# A helical minibinder against a DUF4919 protein

The starting design was a 78-residue minibinder whose five helices lay against a largely helical surface of its target, a DUF4919 domain-containing protein from Chitinophagaceae.

Target sequence: MIHLFQAYLEAPSAASFSELRNAVITHPDYEPYGDALSDLNGQLDGGHFEEAGANTDINLLLSPRAHLLKSFAWHKCGHEDGERAEQFLYRMMLDGIRGTGDGSREQPYLVSSVADEHDLLQALGEELDTQDLLEESGRRLDHVVTKSGAEWYFDVTDVLAQLERARS

Starting binder: MKLLERFKNSNDKDKPFILKYLAEHGDEYDELLEMTGAEAYKSLTRKEKRVIAERVMAMIGVDDEDLLEDFLDDDDDD

Predicted complex (target, then binder):
Amino acid sequence: MIHLFQAYLEAPSAASFSELRNAVITHPDYEPYGDALSDLNGQLDGGHFEEAGANTDINLLLSPRAHLLKSFAWHKCGHEDGERAEQFLYRMMLDGIRGTGDGSREQPYLVSSVADEHDLLQALGEELDTQDLLEESGRRLDHVVTKSGAEWYFDVTDVLAQLERARS
Amino acid sequence: MKLLERFKNSNDKDKPFILKYLAEHGDEYDELLEMTGAEAYKSLTRKEKRVIAERVMAMIGVDDEDLLEDFLDDDDDD
């Protein structure tokens, strides 16, 4: 995994991000339905900024908002190198998800957690209005209509597949 | 549109602290977003790249100084 991560950072592309993403979603500890983001938020709410910044849960790696929160944590600790590193990772993971598609029904954004959908809408300047789950062509899609009337599609197949495995 | 303004549309209750943070540091994010990913990575200092490598190695349970050195040396262009 470290080589895939390095390859993505040094030569960002849809292909290199896809290889990194595939390694994360097949990792034994991959739990997109789990508590990783809520635990991170709890660390911040409790004032445990060093613990939050140093949080190494694999389920945070591909999450743009996780890196924004960790950047804030390092800022509160006065750790400028960590803060800058997390600002960069926010940018890279957001860009990685954006590169998986264009948000159309034909080429939906490929997410590794539901929070990614909100990060993408935020980056697009869109505000969620309604959301429906669709099943189509062997994929499971979140169909989002925004308050501006725009329509966005997110592929949640891997997220839901993990949830189904955990329930079995 | 600035990252701060995009973030204001989120429903996250933790947003007040992040909004304040982005009001003070949003320009740094906006600068990174204007670069290519390769340019953004090369804009990092060696210390910042070391932090990235150490975090990822910790996430995958690897403690290997040779891998860390290889990570840092592959991107040394000065």

Binder helix 2 set Tyr21 and Tyr29 against the target surface around Leu68, Phe72 and Gln87, while helix 1 reached target Gln122 and Ala123. Helices 3 to 5 covered a neighboring hydrophobic patch formed by target Ile2, Phe5, Leu61 and Phe88. All structures and effects on binding were computational judgments from a predicted interface, not measurements. Each variant was built on, and compared with, the best design so far, called the incumbent.

## Helix 2 and the hydrophobic face of helix 4

The first variant was Y21K/Y29A. Binder Tyr21 had hydrogen-bonded to target Ser71, Glu83 and Gln87 and rested against Phe72 and His75. Binder Tyr29 had touched target Leu68, Gln87 and Tyr90 and hydrogen-bonded to Ser71. The variant ranked far worse and was dropped. The lysine retained only target Phe72, the alanine made no lasting contact, and helix 1 shifted its contacts. Removing both rings probably hollowed out this part of the interface.

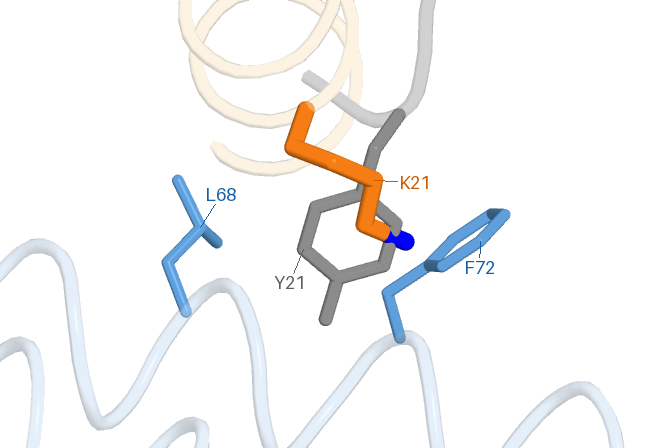
Y21K near target Leu68 and Phe72, with the old binder overlaid on the new pose, the old side chain gray, the new one orange and target residues blue. The close-ups each come from a single predicted structure, whose polar contacts are dashed; the text goes by what most predictions agree on, which may be fewer bonds.

L33K/V56R replaced binder Leu33, which had leaned on target Arg91, and binder Val56, which had nestled among target Ile2, Phe5 and Leu61. Predicted affinity decreased sharply, and the starting design stayed. The binder could no longer be placed reliably. A lysine beside an arginine and a charge in a hydrophobic patch were both plausible costs, but their effects could not be separated.

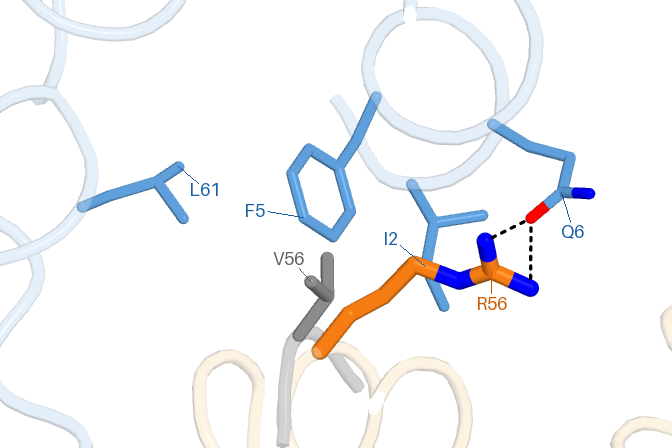
V56R with target Ile2, Phe5, Gln6 and Leu61.

Y21K alone exchanged the tyrosine that had linked target Ser71, Phe72, His75, Glu83 and Gln87. It was predicted to bind worse and was not kept. The lysine touched target Ser71 and Phe72 and formed a salt bridge with Glu83, but lacked the hydrogen bonds to Ser71 and Gln87 and the contact with His75. A flexible charged chain apparently could not replace a rigid ring tipped with a hydroxyl.

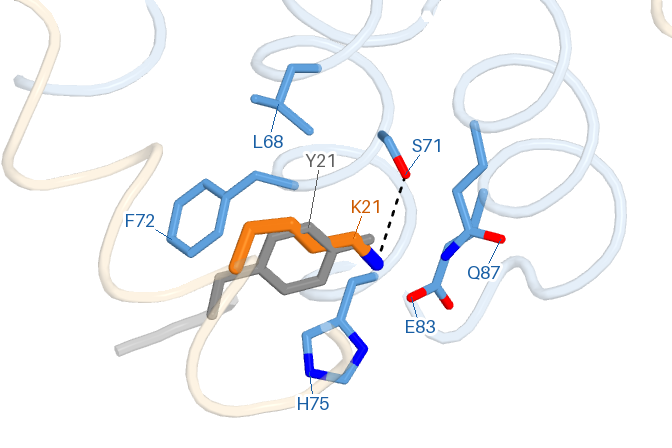
Y21K among target Ser71, Phe72, His75, Glu83 and Gln87.

Y29F removed the hydroxyl through which binder Tyr29 had bonded to target Ser71. This variant ranked better and became the incumbent. The ring still lay against target Leu68, Gln87 and Tyr90, while binder Leu33 gained target Tyr90 and binder Asp12 hydrogen-bonded to target Gln122. Burying a hydroxyl means stripping away its water, and here the hydrogen bond may not have repaid that cost.

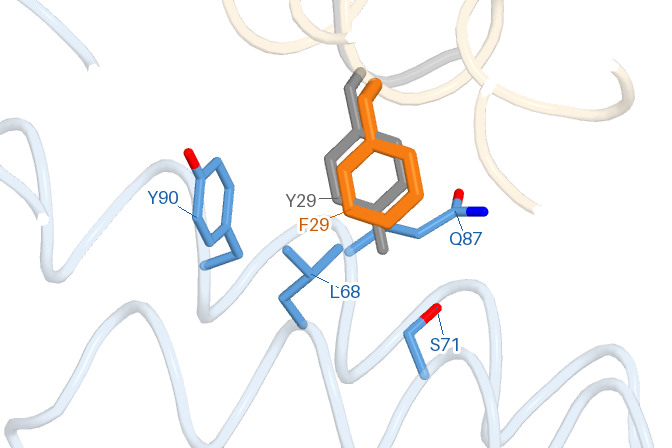
Y29F with target Leu68, Ser71, Gln87 and Tyr90.

## The chain ends and the contacts of helices 1 to 3

D74Y altered the binder's acidic tail, where Asp74 had only grazed target Gln6 and Glu10. Predicted binding was about the same, so the incumbent held. The tyrosine made fuller contact with both residues, but contact at this polar edge seemed to be worth little.

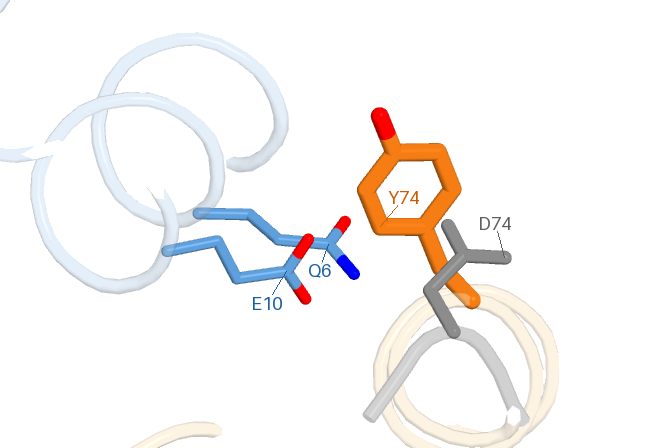
D74Y beside target Gln6 and Glu10.

In R6K/Y41F, binder Arg6 had touched target Gln122 and Ala123 near the like charge of Arg98, and binder Tyr41 had met target Leu9, Glu10 and Phe88. The pair ranked level with the incumbent and was not adopted. Both replacements kept their packing partners, and the lysine hydrogen-bonded to the backbone of target Ala123. These conservative mutations probably did much the same jobs as the originals.

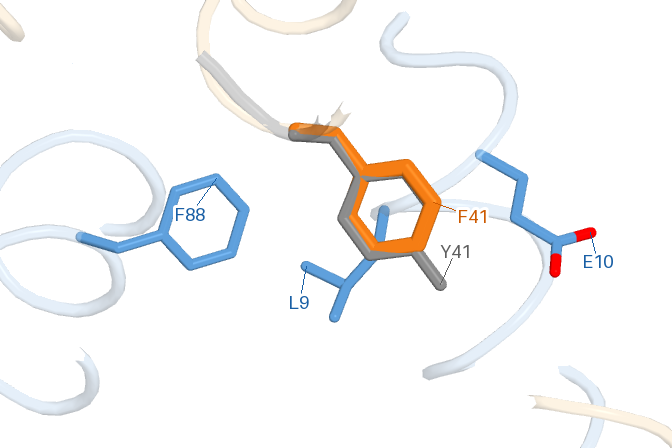
Y41F with target Leu9, Glu10 and Phe88.

I18K changed a helix 2 isoleucine that had rested on target Leu68 and Leu69. The mutation was computed to be unfavorable and was discarded. The lysine kept target Leu68, lost Leu69 and came close to Arg65, suggesting that charge repulsion compounded a loss of hydrophobic contact.

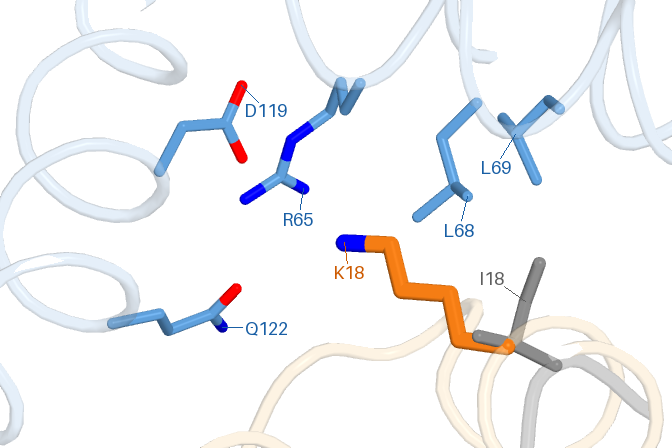
I18K near target Arg65, Leu68 and Leu69.

D74L returned to the tail aspartate that had brushed target Gln6 and Glu10. The ranking hardly moved, and the aspartate stayed. Leucine likewise only skimmed those residues. Together with D74Y, this suggested a position largely indifferent to side-chain chemistry.

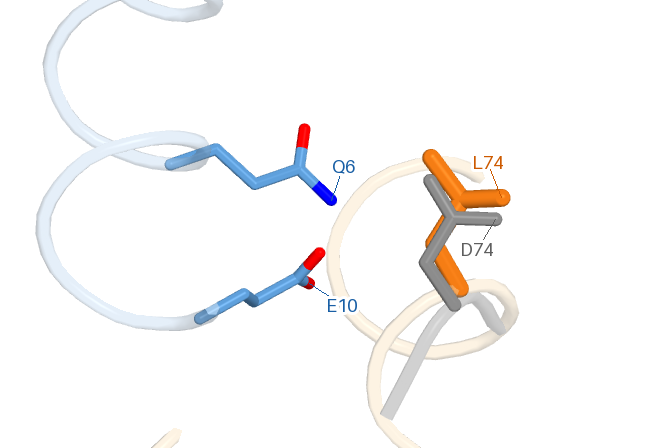
D74L beside target Gln6 and Glu10.

M1A shortened the binder's first residue, which had made no persistent contact with the target. It ranked worse and was set aside. The alanine made no such contact either, although binder Phe17 traded target Leu69 for Asp45. The contacts did not explain this result.

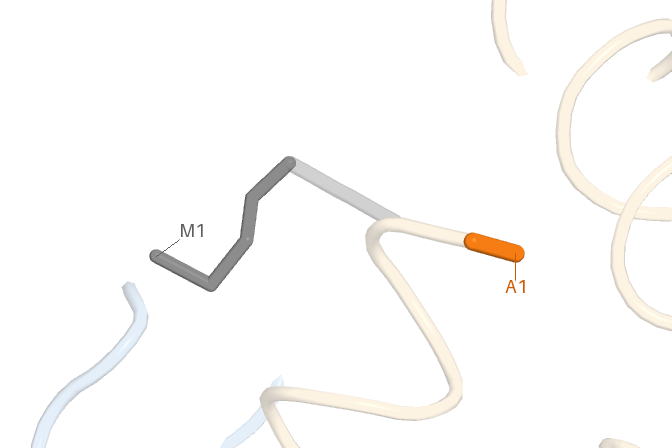
M1A with the old binder overlaid on the new pose and no target residue near enough to draw.

L33F/Y41L changed binder Leu33, which had touched target Tyr90 and Arg91, and binder Tyr41, which had lain against target Leu9, Glu10 and Phe88. Predicted affinity increased, and both mutations joined Y29F in the incumbent. Binder Phe33 extended its reach to target Leu94, while binder Leu41 kept the tyrosine's partners. Target Arg84 gained a salt bridge to binder Glu31 and a hydrogen bond to the backbone of binder Glu28. The new ring may have filled its site more fully, but neither mutation was tested alone.

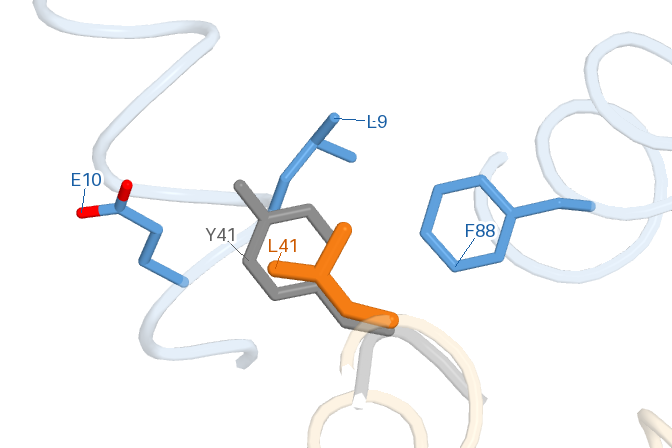
Y41L with target Leu9, Glu10 and Phe88.

R6K/E48S came next. Binder Arg6 had touched target Ala123 and bonded to its backbone, and binder Glu48, on helix 4, had sat against target Arg84 and the similarly acidic Asp81. The combination was computed to be neutral and was not carried forward. The lysine touched target Ala123 and Gly125, and the serine hydrogen-bonded to the backbone of target Asp81. Any relief from charge repulsion may have been offset by lost packing.

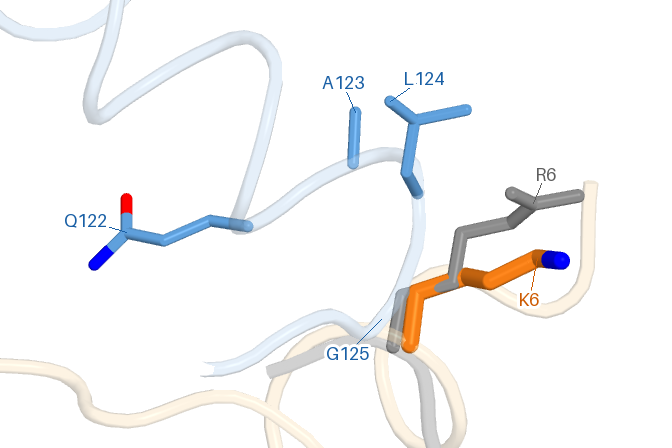
R6K alongside target Gln122, Ala123, Leu124 and Gly125.

F17L replaced a helix 2 ring that had contacted target Leu69 and Phe72. This mutation was expected to help, and it entered the incumbent. The leucine lay against target Leu44 and Phe72. Elsewhere, binder Lys13 hydrogen-bonded to target Asn41, binder Phe7 reached target Arg65, and binder Arg6 regained target Gln122. The smaller side chain perhaps let the neighboring loop and helix 1 settle more closely.

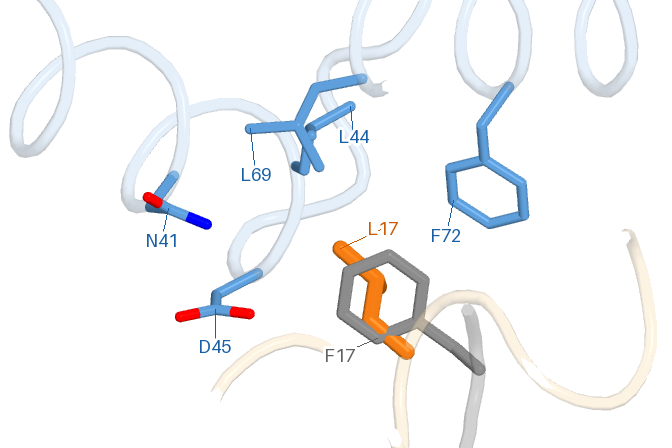
F17L among target Asn41, Leu44, Asp45, Leu69 and Phe72.

F7L made the same substitution in helix 1, where binder Phe7 had spanned target Arg65, Leu68 and Gln122. The variant was predicted to bind worse, so the phenylalanine remained. Leucine reached only target Gln122, and the bond from binder Lys13 to target Asn41 disappeared. This site seemed to need the ring's reach, showing how the same substitution could have opposite effects in different surroundings.

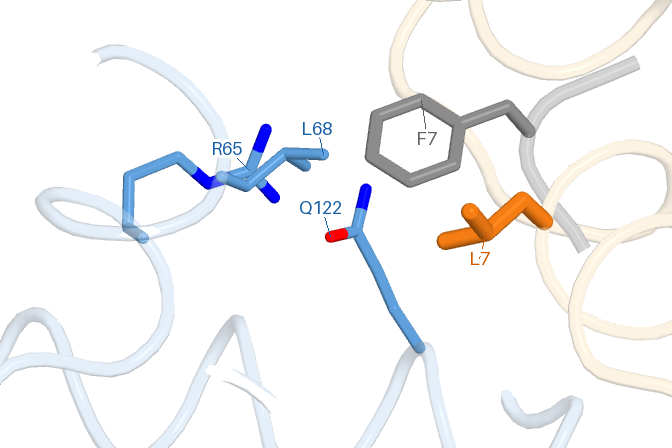
F7L with target Arg65, Leu68 and Gln122.

## Helix 4 at the target's N-terminus, and helix 1

I60F enlarged binder Ile60, which had touched target Met1 and Ile2. Predicted affinity was essentially unchanged, and the incumbent stood. The ring added target Ile58 and Leu61, but binder Lys13 and Asp14 lost their hydrogen bonds to target Asn41. Gains and losses may have cancelled.

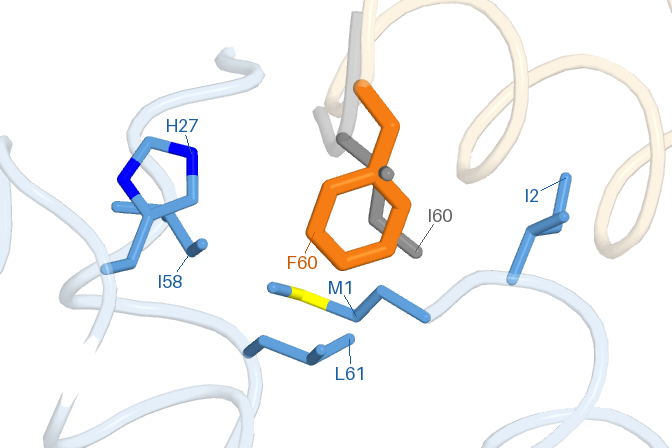
I60F near target Met1, Ile2, Ile58 and Leu61.

R6S trimmed the binder arginine that had rested on target Gln122 and Ala123, close to Arg98. It was expected neither to help nor to hurt and was left out. The serine's backbone hydrogen-bonded to target Gln122, and binder Met1 gained target Leu94 and Ala123. As in the lysine variants, arginine appeared dispensable here.

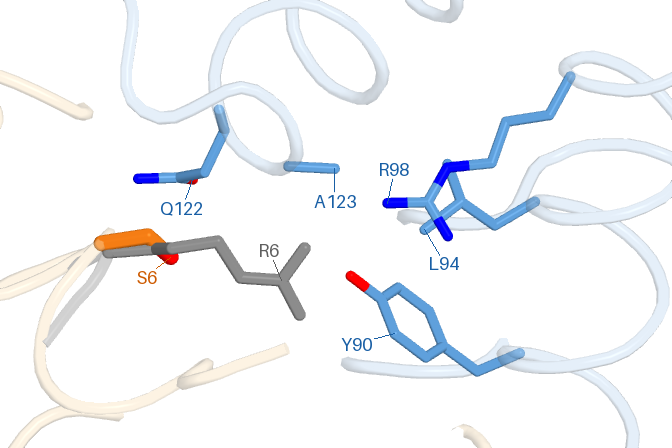
R6S with target Leu94, Arg98, Gln122 and Ala123.

I60V shortened the binder isoleucine beside target Met1 and Ile2. It ranked about the same and was not retained. Valine touched only target Met1. Since neither enlarging nor shrinking this side chain mattered much, the position seemed to accept a range of hydrophobic sizes.

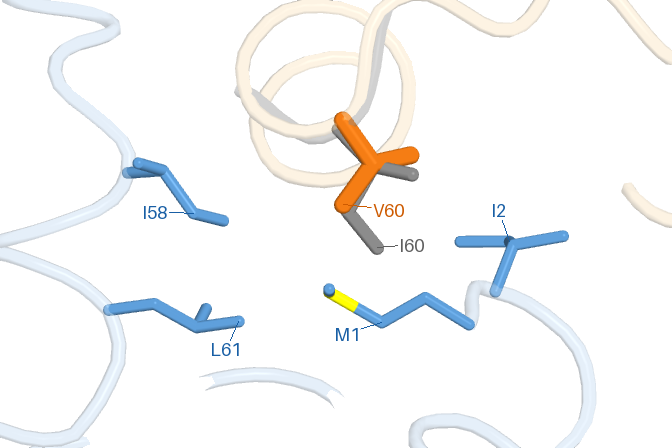
I60V near target Met1, Ile2, Ile58 and Leu61.

## The whole interface

The best design carried Y29F/L33F/Y41L/F17L. It ranked far better than the start, and its interface was predicted with confidence.

Final binder: MKLLERFKNSNDKDKPLILKYLAEHGDEFDELFEMTGAEALKSLTRKEKRVIAERVMAMIGVDDEDLLEDFLDDDDDD

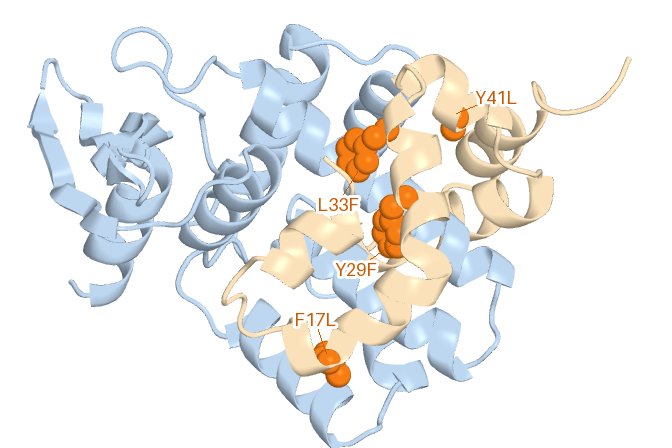
The final complex, with the target pale blue, the binder pale orange and side chains that differ from the start as orange spheres.

The predictions favored a binder anchored by helix 2. They preferred tyrosine at binder position 21, bonding to target Ser71, Glu83 and Gln87, and phenylalanine at position 29, against target Leu68 and Tyr90. Nearby they favored leucine at binder position 17, isoleucine at 18 and phenylalanine at 7. Binder Phe33 and Leu41 were favored as a pair, facing target Leu94 and Phe88 respectively. Binder positions 6, 60 and 74 tolerated the replacements tried, without predicted gain.

The changes to avoid, by these predictions, were lysine at binder position 18 or 21, positive charges at 33 and 56 together, leucine in place of the ring at 7 and, for unclear reasons, alanine at 1. Overall, they favored hydrophobic side chains sized to each site, with a hydroxyl kept where the target offered a network of polar partners.